The target is a type II toxin-antitoxin system mRNA interferase toxin of the RelE/StbE family, from Candidatus Shapirobacteria.

Target sequence: MFTLNPSPKFVRQLAKLTKKNNLLKDCISVVLKTMRNDPFFESLKTRKVLITDRSYWSSRVSGDLRIIWNFNQNQIKIINLYNIGGHTGQNKVYK

Starting minibinder: QEEEEEEREEYYSEKMRELMRLIADLIIEFAEVGSESSAVNRKWEKLVELFFMLEEAEEGSPEERAKILDKAFKLLFAEEEEEQ

Predicted structure:
Amino acid sequence: MFTLNPSPKFVRQLAKLTKKNNLLKDCISVVLKTMRNDPFFESLKTRKVLITDRSYWSSRVSGDLRIIWNFNQNQIKIINLYNIGGHTGQNKVYK
Amino acid sequence: QEEEEEEREEYYSEKMRELMRLIADLIIEFAEVGSESSAVNRKWEKLVELFFMLEEAEEGSPEERAKILDKAFKLLFAEEEEEQ
Repeated sequence: MFTLNPSPKFVRQLAKLTKKNNLLKDCISVVLKTMRNDPFFESLKTRKVLITDRSYWSSRVSGDLRIIWNFNQNQIKIINLYNIGGHTGQNKVYK
Repeated sequence: QEEEEEEREEYYSEKMRELMRLIADLIIEFAEVGSESSAVNRKWEKLVELFFMLEEAEEGSPEERAKILDKAFKLLFAEEEEEQ
């Protein structure tokens, strides 16, 4: 299983998005559990994306909501969670 | 003298990192519960508040960091006895 290592930005966005939103809390819960087991599981539709000049993985939560992550550089089975948000009009994850 | 201040800064940075890691682990574990438990979600909100307190403390003086660290440990390990 993978260890999920959230950044401060991920925590901030997670709290903002799930405030008074139980449906989204439940969607995110399922996605986080799935990522621990296999971040490339088919339902996540994980894709590589370029943000600014850096490459990240992007996994789907629901609608246009995505989690931006990468593998930890020096630690096997650690996933660094960098951001969560939509890709349009809101907390843009693809600047 | 300058080495003592640097060692103190390294000690604080290490303790803050350890605490942030512990809080981050709990935040994720409680997020995986979803909306099932109001009690877990209330604790999750406290953990998120702690996380941001520590993030803000990184900008503060050594005294501010120590104060926040004390508050964070008290909040994180609050005595369960108060609920009895």

All structures and outcomes described here were computed, and no affinity was measured.

The first step introduced I28Y/W44E into the starting binder and gave a large predicted loss. I28 had rested against target L4, P6 and F10, and W44 against target L14 and A15. The variant could not be placed reliably, perhaps because one nonpolar patch was crowded while the other received a charge. The starting design remained the reference, the running best on which each step was built.

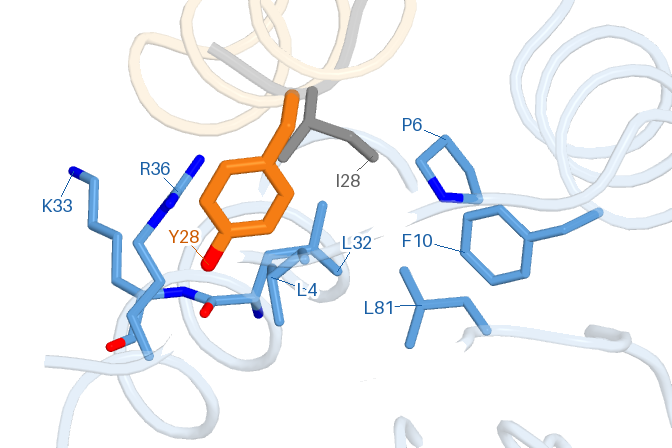
I28Y overlaid on the reference pose near target L4, P6 and F10, with the old side chain gray, the new one orange and target residues blue. Dashes in these pictures mark polar contacts in a single prediction; the description keeps to bonds found in a majority of the models.

Q1N/E32I/W44Y ranked higher and became the reference. On helix 1, I32 gave up the glutamate's salt bridge with target R36 but still lay against target L32, K33 and R36, plausibly suiting their hydrocarbon portions. Binder E29 took over the bridge. On helix 2, Y44 traded the tryptophan's contacts for a hydrogen bond to target T18 and packing against target K25. Position 1 made no lasting contact. The credit could not be divided among the substitutions.

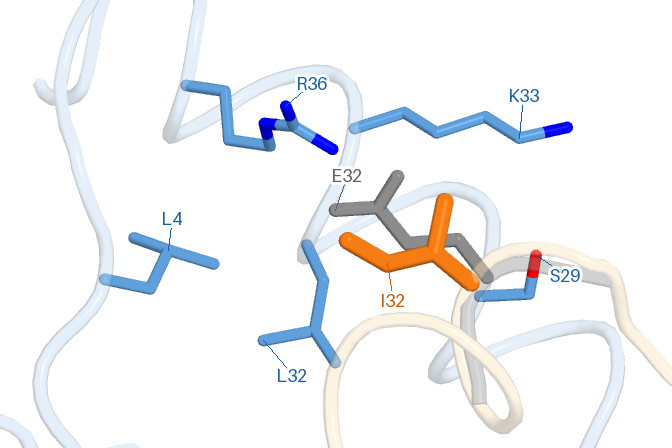
E32I beside target L32, K33 and R36.

The calculation strongly disfavored Y44R/F52Y/E55P, which yielded no dependable pose. Arginine put a positive charge near target K25, and tyrosine added a hydroxyl where F52 had covered target V11, R12 and A15. Proline removed the salt bridge from E55 to target R12 and may also have distorted helix 2.

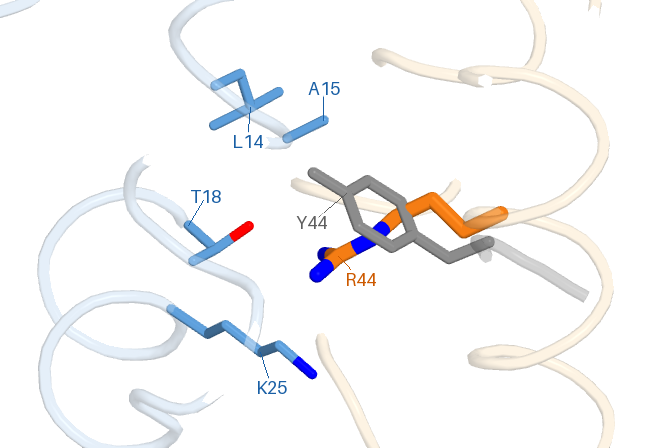
Y44R with target L14, A15, T18 and K25.

I32Y/E55Y was far inferior by the score. The binding arrangement became uncertain, so only the old contacts offered clues. Tyrosine may have been too bulky for the isoleucine's place beside target L32, and at position 55 it could not pair with the charge of target R12.

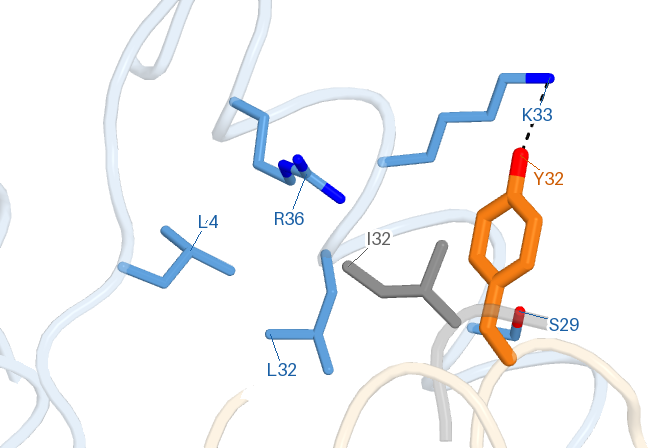
I32Y among target S29, L32, K33 and R36.

A31V/I32K/E58L was a much poorer predicted binder. V31 pressed against target L14 and S29, which alanine had only brushed. K32 lost the packing with target L32 and brought its positive charge close to target R36, a likely source of repulsion. Position 58 stayed clear of the target, while binder I28 lost touch with target L4.

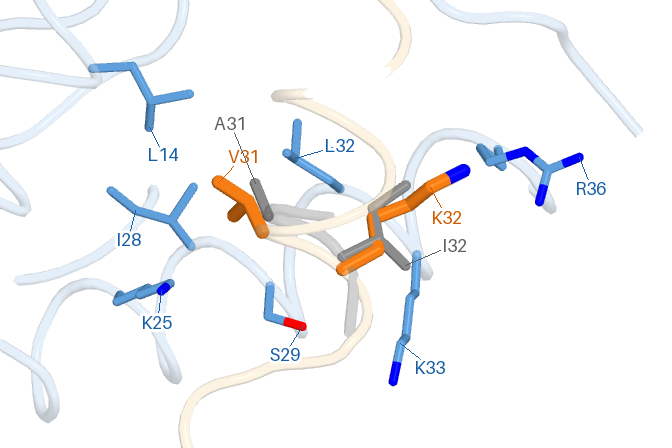
I32K and A31V near target L14, S29, L32 and R36.

With E29F/F52L came a predicted loss. F29 surrendered the salt bridge to target R36 and found nothing in its place. The smaller L52 kept contact with target R12 but no longer covered target V11 or A15. Binder A31 gained a backbone hydrogen bond to target S29, while S35, in the binder's loop, lost one to target D26.

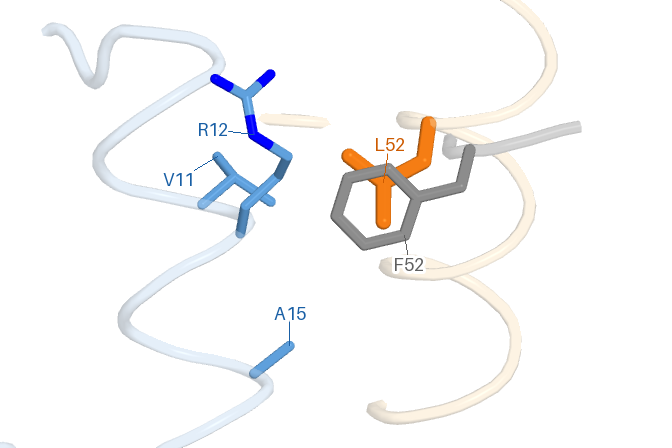
F52L facing target V11, R12 and A15.

A24W/E29Y/N41K ranked far lower, and no trustworthy complex emerged. A24 had sat just within reach of target P6 and V11, possibly leaving too little room for tryptophan. Y29 could not form the salt bridge to target R36, and lysine replaced the hydrogen-bond partner of target K25 with a like charge.

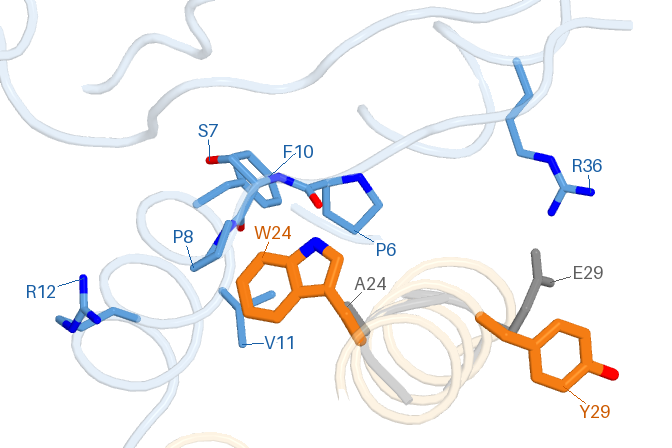
A24W and E29Y overlaid on the reference pose, with target P6, V11 and R36.

E29D/I32V left the ranking essentially unchanged and was not kept. V32 reproduced the isoleucine's contacts with target S29, L32, K33 and R36, suggesting that either branched side chain suited the site. The shorter D29 no longer reached target R36, so that salt bridge appeared dispensable.

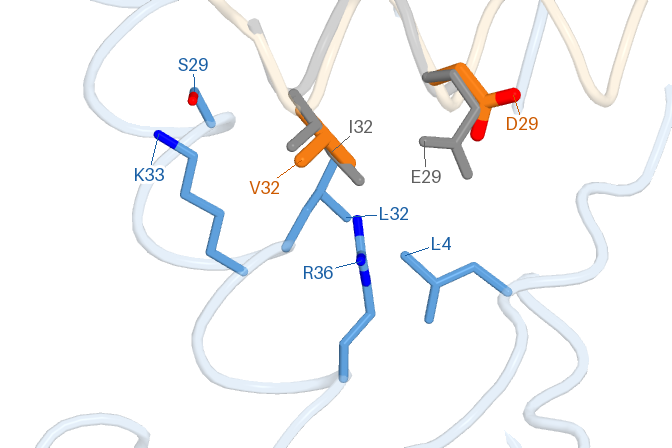
I32V and E29D near target L32, K33 and R36.

D25M/Y44D/F52Y was disfavored by the calculation. M25 only skimmed the target's N-terminal strand, much as aspartate had. D44 formed a salt bridge with target K25 but gave up the ring's packing and the hydrogen bond to target T18. Y52 retained target R12 while losing target V11 and A15. The new charge pair apparently did not make up for the lost contacts.

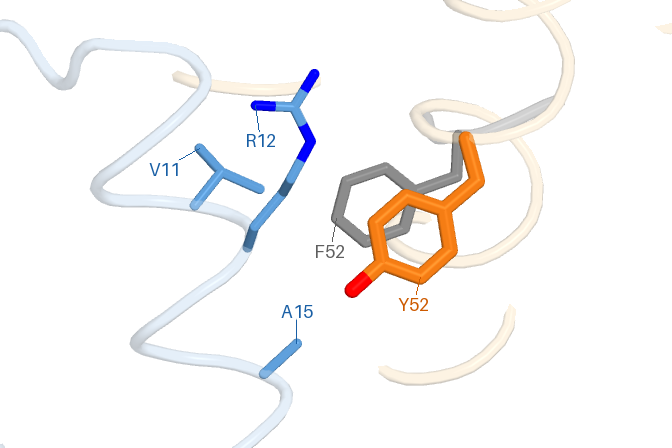
F52Y beside target V11, R12 and A15.

The next step, A31V/Y44F, ranked lower. Without a hydroxyl, F44 could not hydrogen-bond to target T18, and it also left target K25. V31 leaned on target L14, while binder S35 lost its hydrogen bonds to target D26 and its contact with target N22. Either substitution could have displaced the loop.

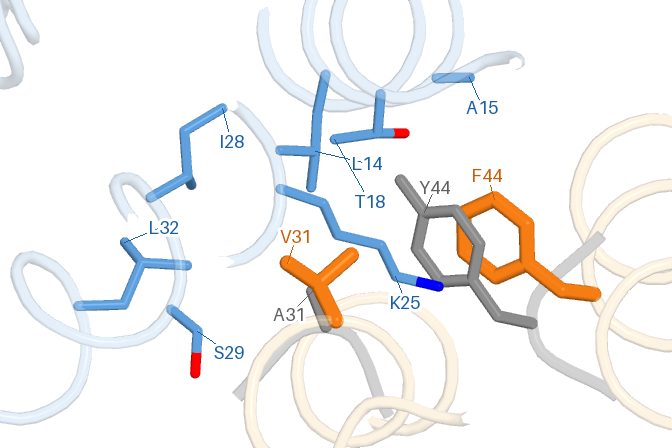
A31V and Y44F with target L14, T18, K25 and S29.

I28A/G34D/N41H scored about level with the reference and was set aside. A28 gave up the isoleucine's packing on target L4, P6 and F10, and D34 stayed at the margin of the interface. H41 exchanged a hydrogen bond to target K25 for one to target D26. The binder shifted, bringing its A24 and I27 against target V11, which may have compensated for the smaller side chain.

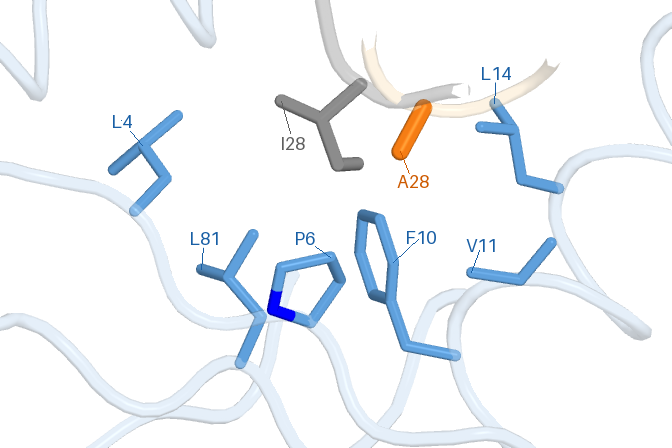
I28A with target L4, P6, F10 and V11.

D25N/I28V/A31Y proved a poorer predicted binder. N25 remained peripheral, and V28 kept target P6 and F10 but fell short of target L4. Y31 reached target L14, T18 and K25 and hydrogen-bonded to T18. However, binder S35 again came away from target N22 and D26, suggesting that bulk at position 31 won contacts at the loop's expense.

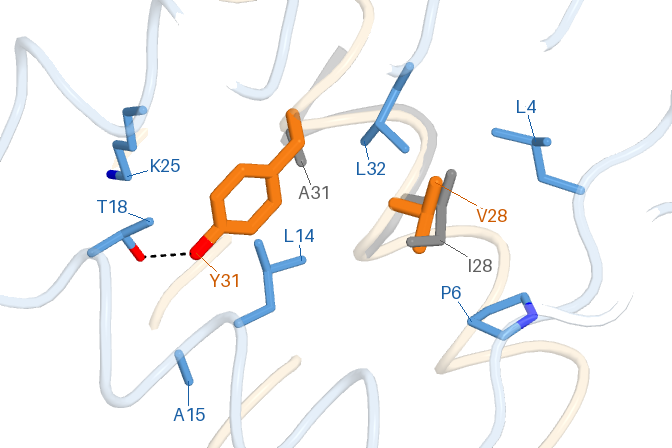
A31Y and I28V near target L4, P6, L14, T18 and K25.

R21K/F52L brought a predicted gain and was carried forward. Neither residue at position 21 held a persistent contact in this comparison, and L52 kept only target R12. Elsewhere, binder A31 gained a backbone hydrogen bond to target S29, Y44 settled against target T18, and E55 against target R12. The helices may have seated more closely. Since F52L had also appeared in a predicted loss, its effect could not be judged apart from its partners.

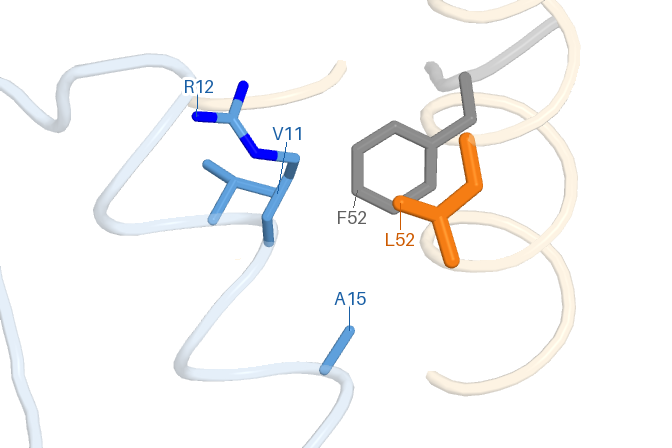
F52L with target V11, R12 and A15.

A24E/I27M/Y44I produced a large predicted loss. E24 and M27 both lay against target V11, and E24 also met target P8, placing a charge on a nonpolar surface. I44 lost the tyrosine's hold on target T18 and K25. Hydrogen bonds from binder S35 to target D26 and from binder N41 to target K25 disappeared too.

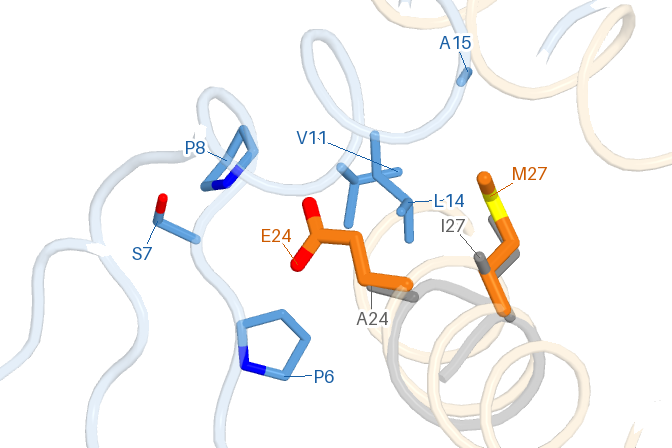
A24E and I27M near target P6, P8, V11 and L14.

E29D/F51W/L75E was superior by the score and became the reference. W51 preserved the phenylalanine's packing on target P8 and V11 and extended it to target R12, whose long side chain can lie along an indole ring. D29 dropped the salt bridge to target R36, and position 75, on helix 3, made no sustained contact. Tryptophan was the likeliest contributor, although it was not tested alone.

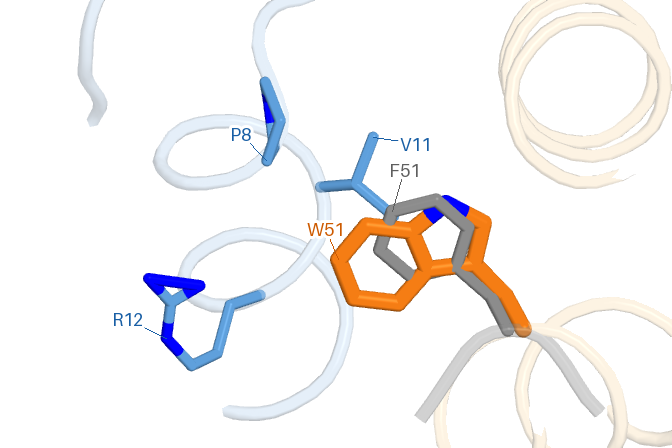
F51W against target P8, V11 and R12.

E9G/D29E/W51F ranked lower. E29 restored the salt bridge to target R36, whereas F51 lost contact with target R12, which binder L52 now touched. G9 lay away from the interface but could have weakened helix 1. The result fitted the idea that the larger ring mattered more than the bridge.

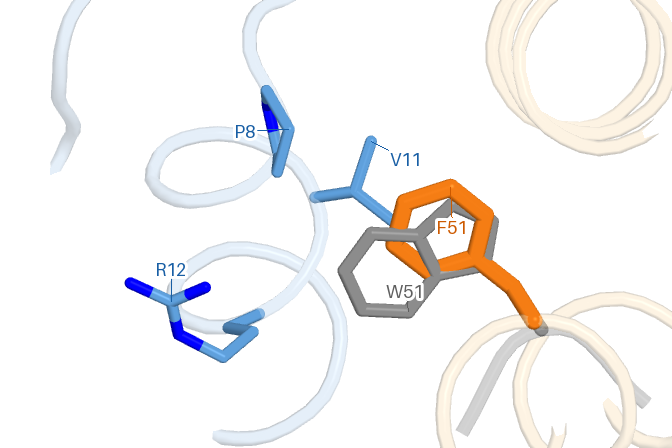
W51F beside target P8, V11 and R12.

The calculation disfavored V48S/W51F. F51 again fell short of target R12. S48 still touched target A15 but offered a polar hydroxyl to its methyl group. Binder I27, Y44 and L52 picked up contacts, yet S35 lost its hold on target N22 and D26, a more distant change with no evident cause.

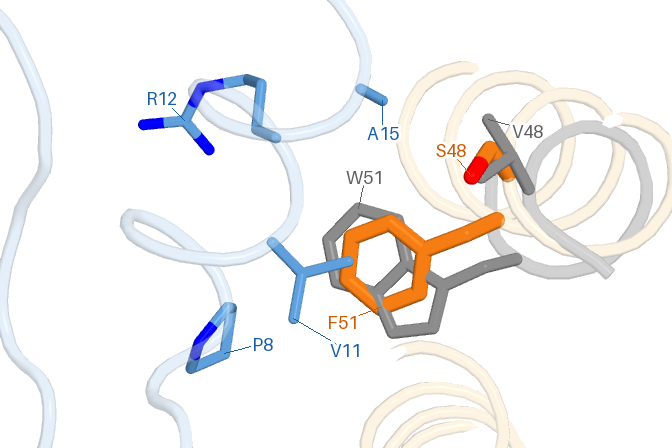
W51F and V48S with target P8, V11, R12 and A15.

W51F/E55D was inferior by the score. D55 maintained both the packing and the salt bridge with target R12, and binder I27 gained contact with target V11. The visible deficit was once more between position 51 and target R12, though the shorter acid may have contributed.

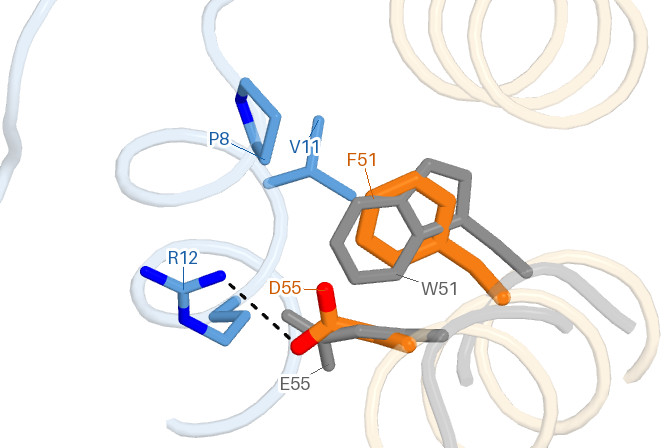
W51F and E55D near target P8, V11 and R12.

A24G/W51F was a far poorer predicted binder. G24 lost the alanine's light contact with target V11, and F51 now held only V11, having left target P8 as well as R12. Glycine may have destabilized helix 1 or removed a methyl group that helped position this end of the interface.

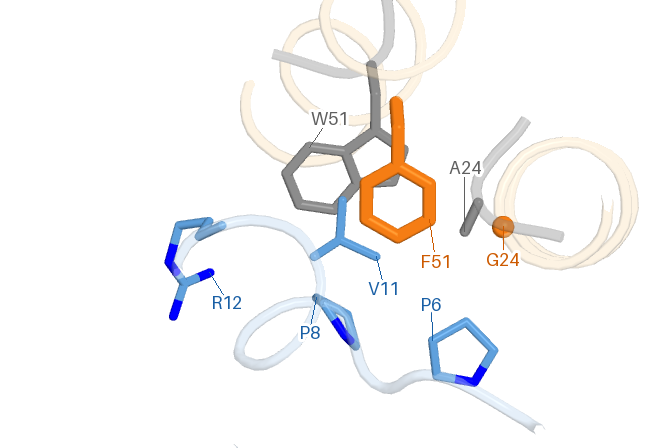
W51F and A24G with target P6, P8, V11 and R12.

The best design overall was the reference established by E29D/F51W/L75E, which also carried Q1N, R21K, E32I, W44Y and F52L. It ranked far above the start and had a confidently predicted interface, in which binder K21 also hydrogen-bonded to target N5.

Final minibinder: NEEEEEEREEYYSEKMRELMKLIADLIIDFAIVGSESSAVNRKYEKLVELWLMLEEAEEGSPEERAKILDKAFKELFAEEEEEQ

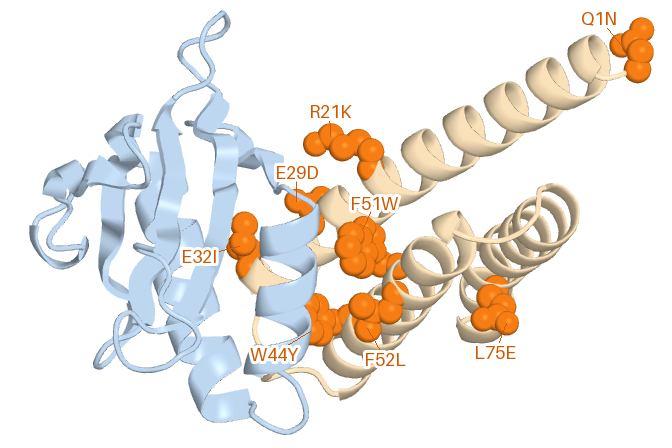
The final complex, with the target pale blue, the binder pale orange and side chains that differ from the start shown as orange spheres.

Taken together, the predictions favored a binder that covered the target's nonpolar patches and paired with the polar groups around them. On helix 1, this meant isoleucine or valine at 32 against target L32, K33 and R36, and alanine at 24 and 31. Isoleucine at 28 covered target L4, P6 and F10, although alanine was tolerated in a variant with a shifted pose. In the loop, S35 hydrogen-bonded to target D26, and every variant seen to weaken that link ranked lower.

On helix 2, the predictions favored a hydrogen-bonding residue at 41, tyrosine at 44 for target T18 and K25, and valine at 48 against target A15. They also favored tryptophan at 51 across target P8, V11 and R12, with glutamate at 55 pairing with R12. The salt bridge to target R36 appeared optional. Variants were disfavored when they put positive charge near target K25 or R36, added bulk at 24, 28 or 31, placed tyrosine at 32, or introduced glycine or proline into a helix. Because every step combined substitutions, these preferences remained inferences about the individual positions.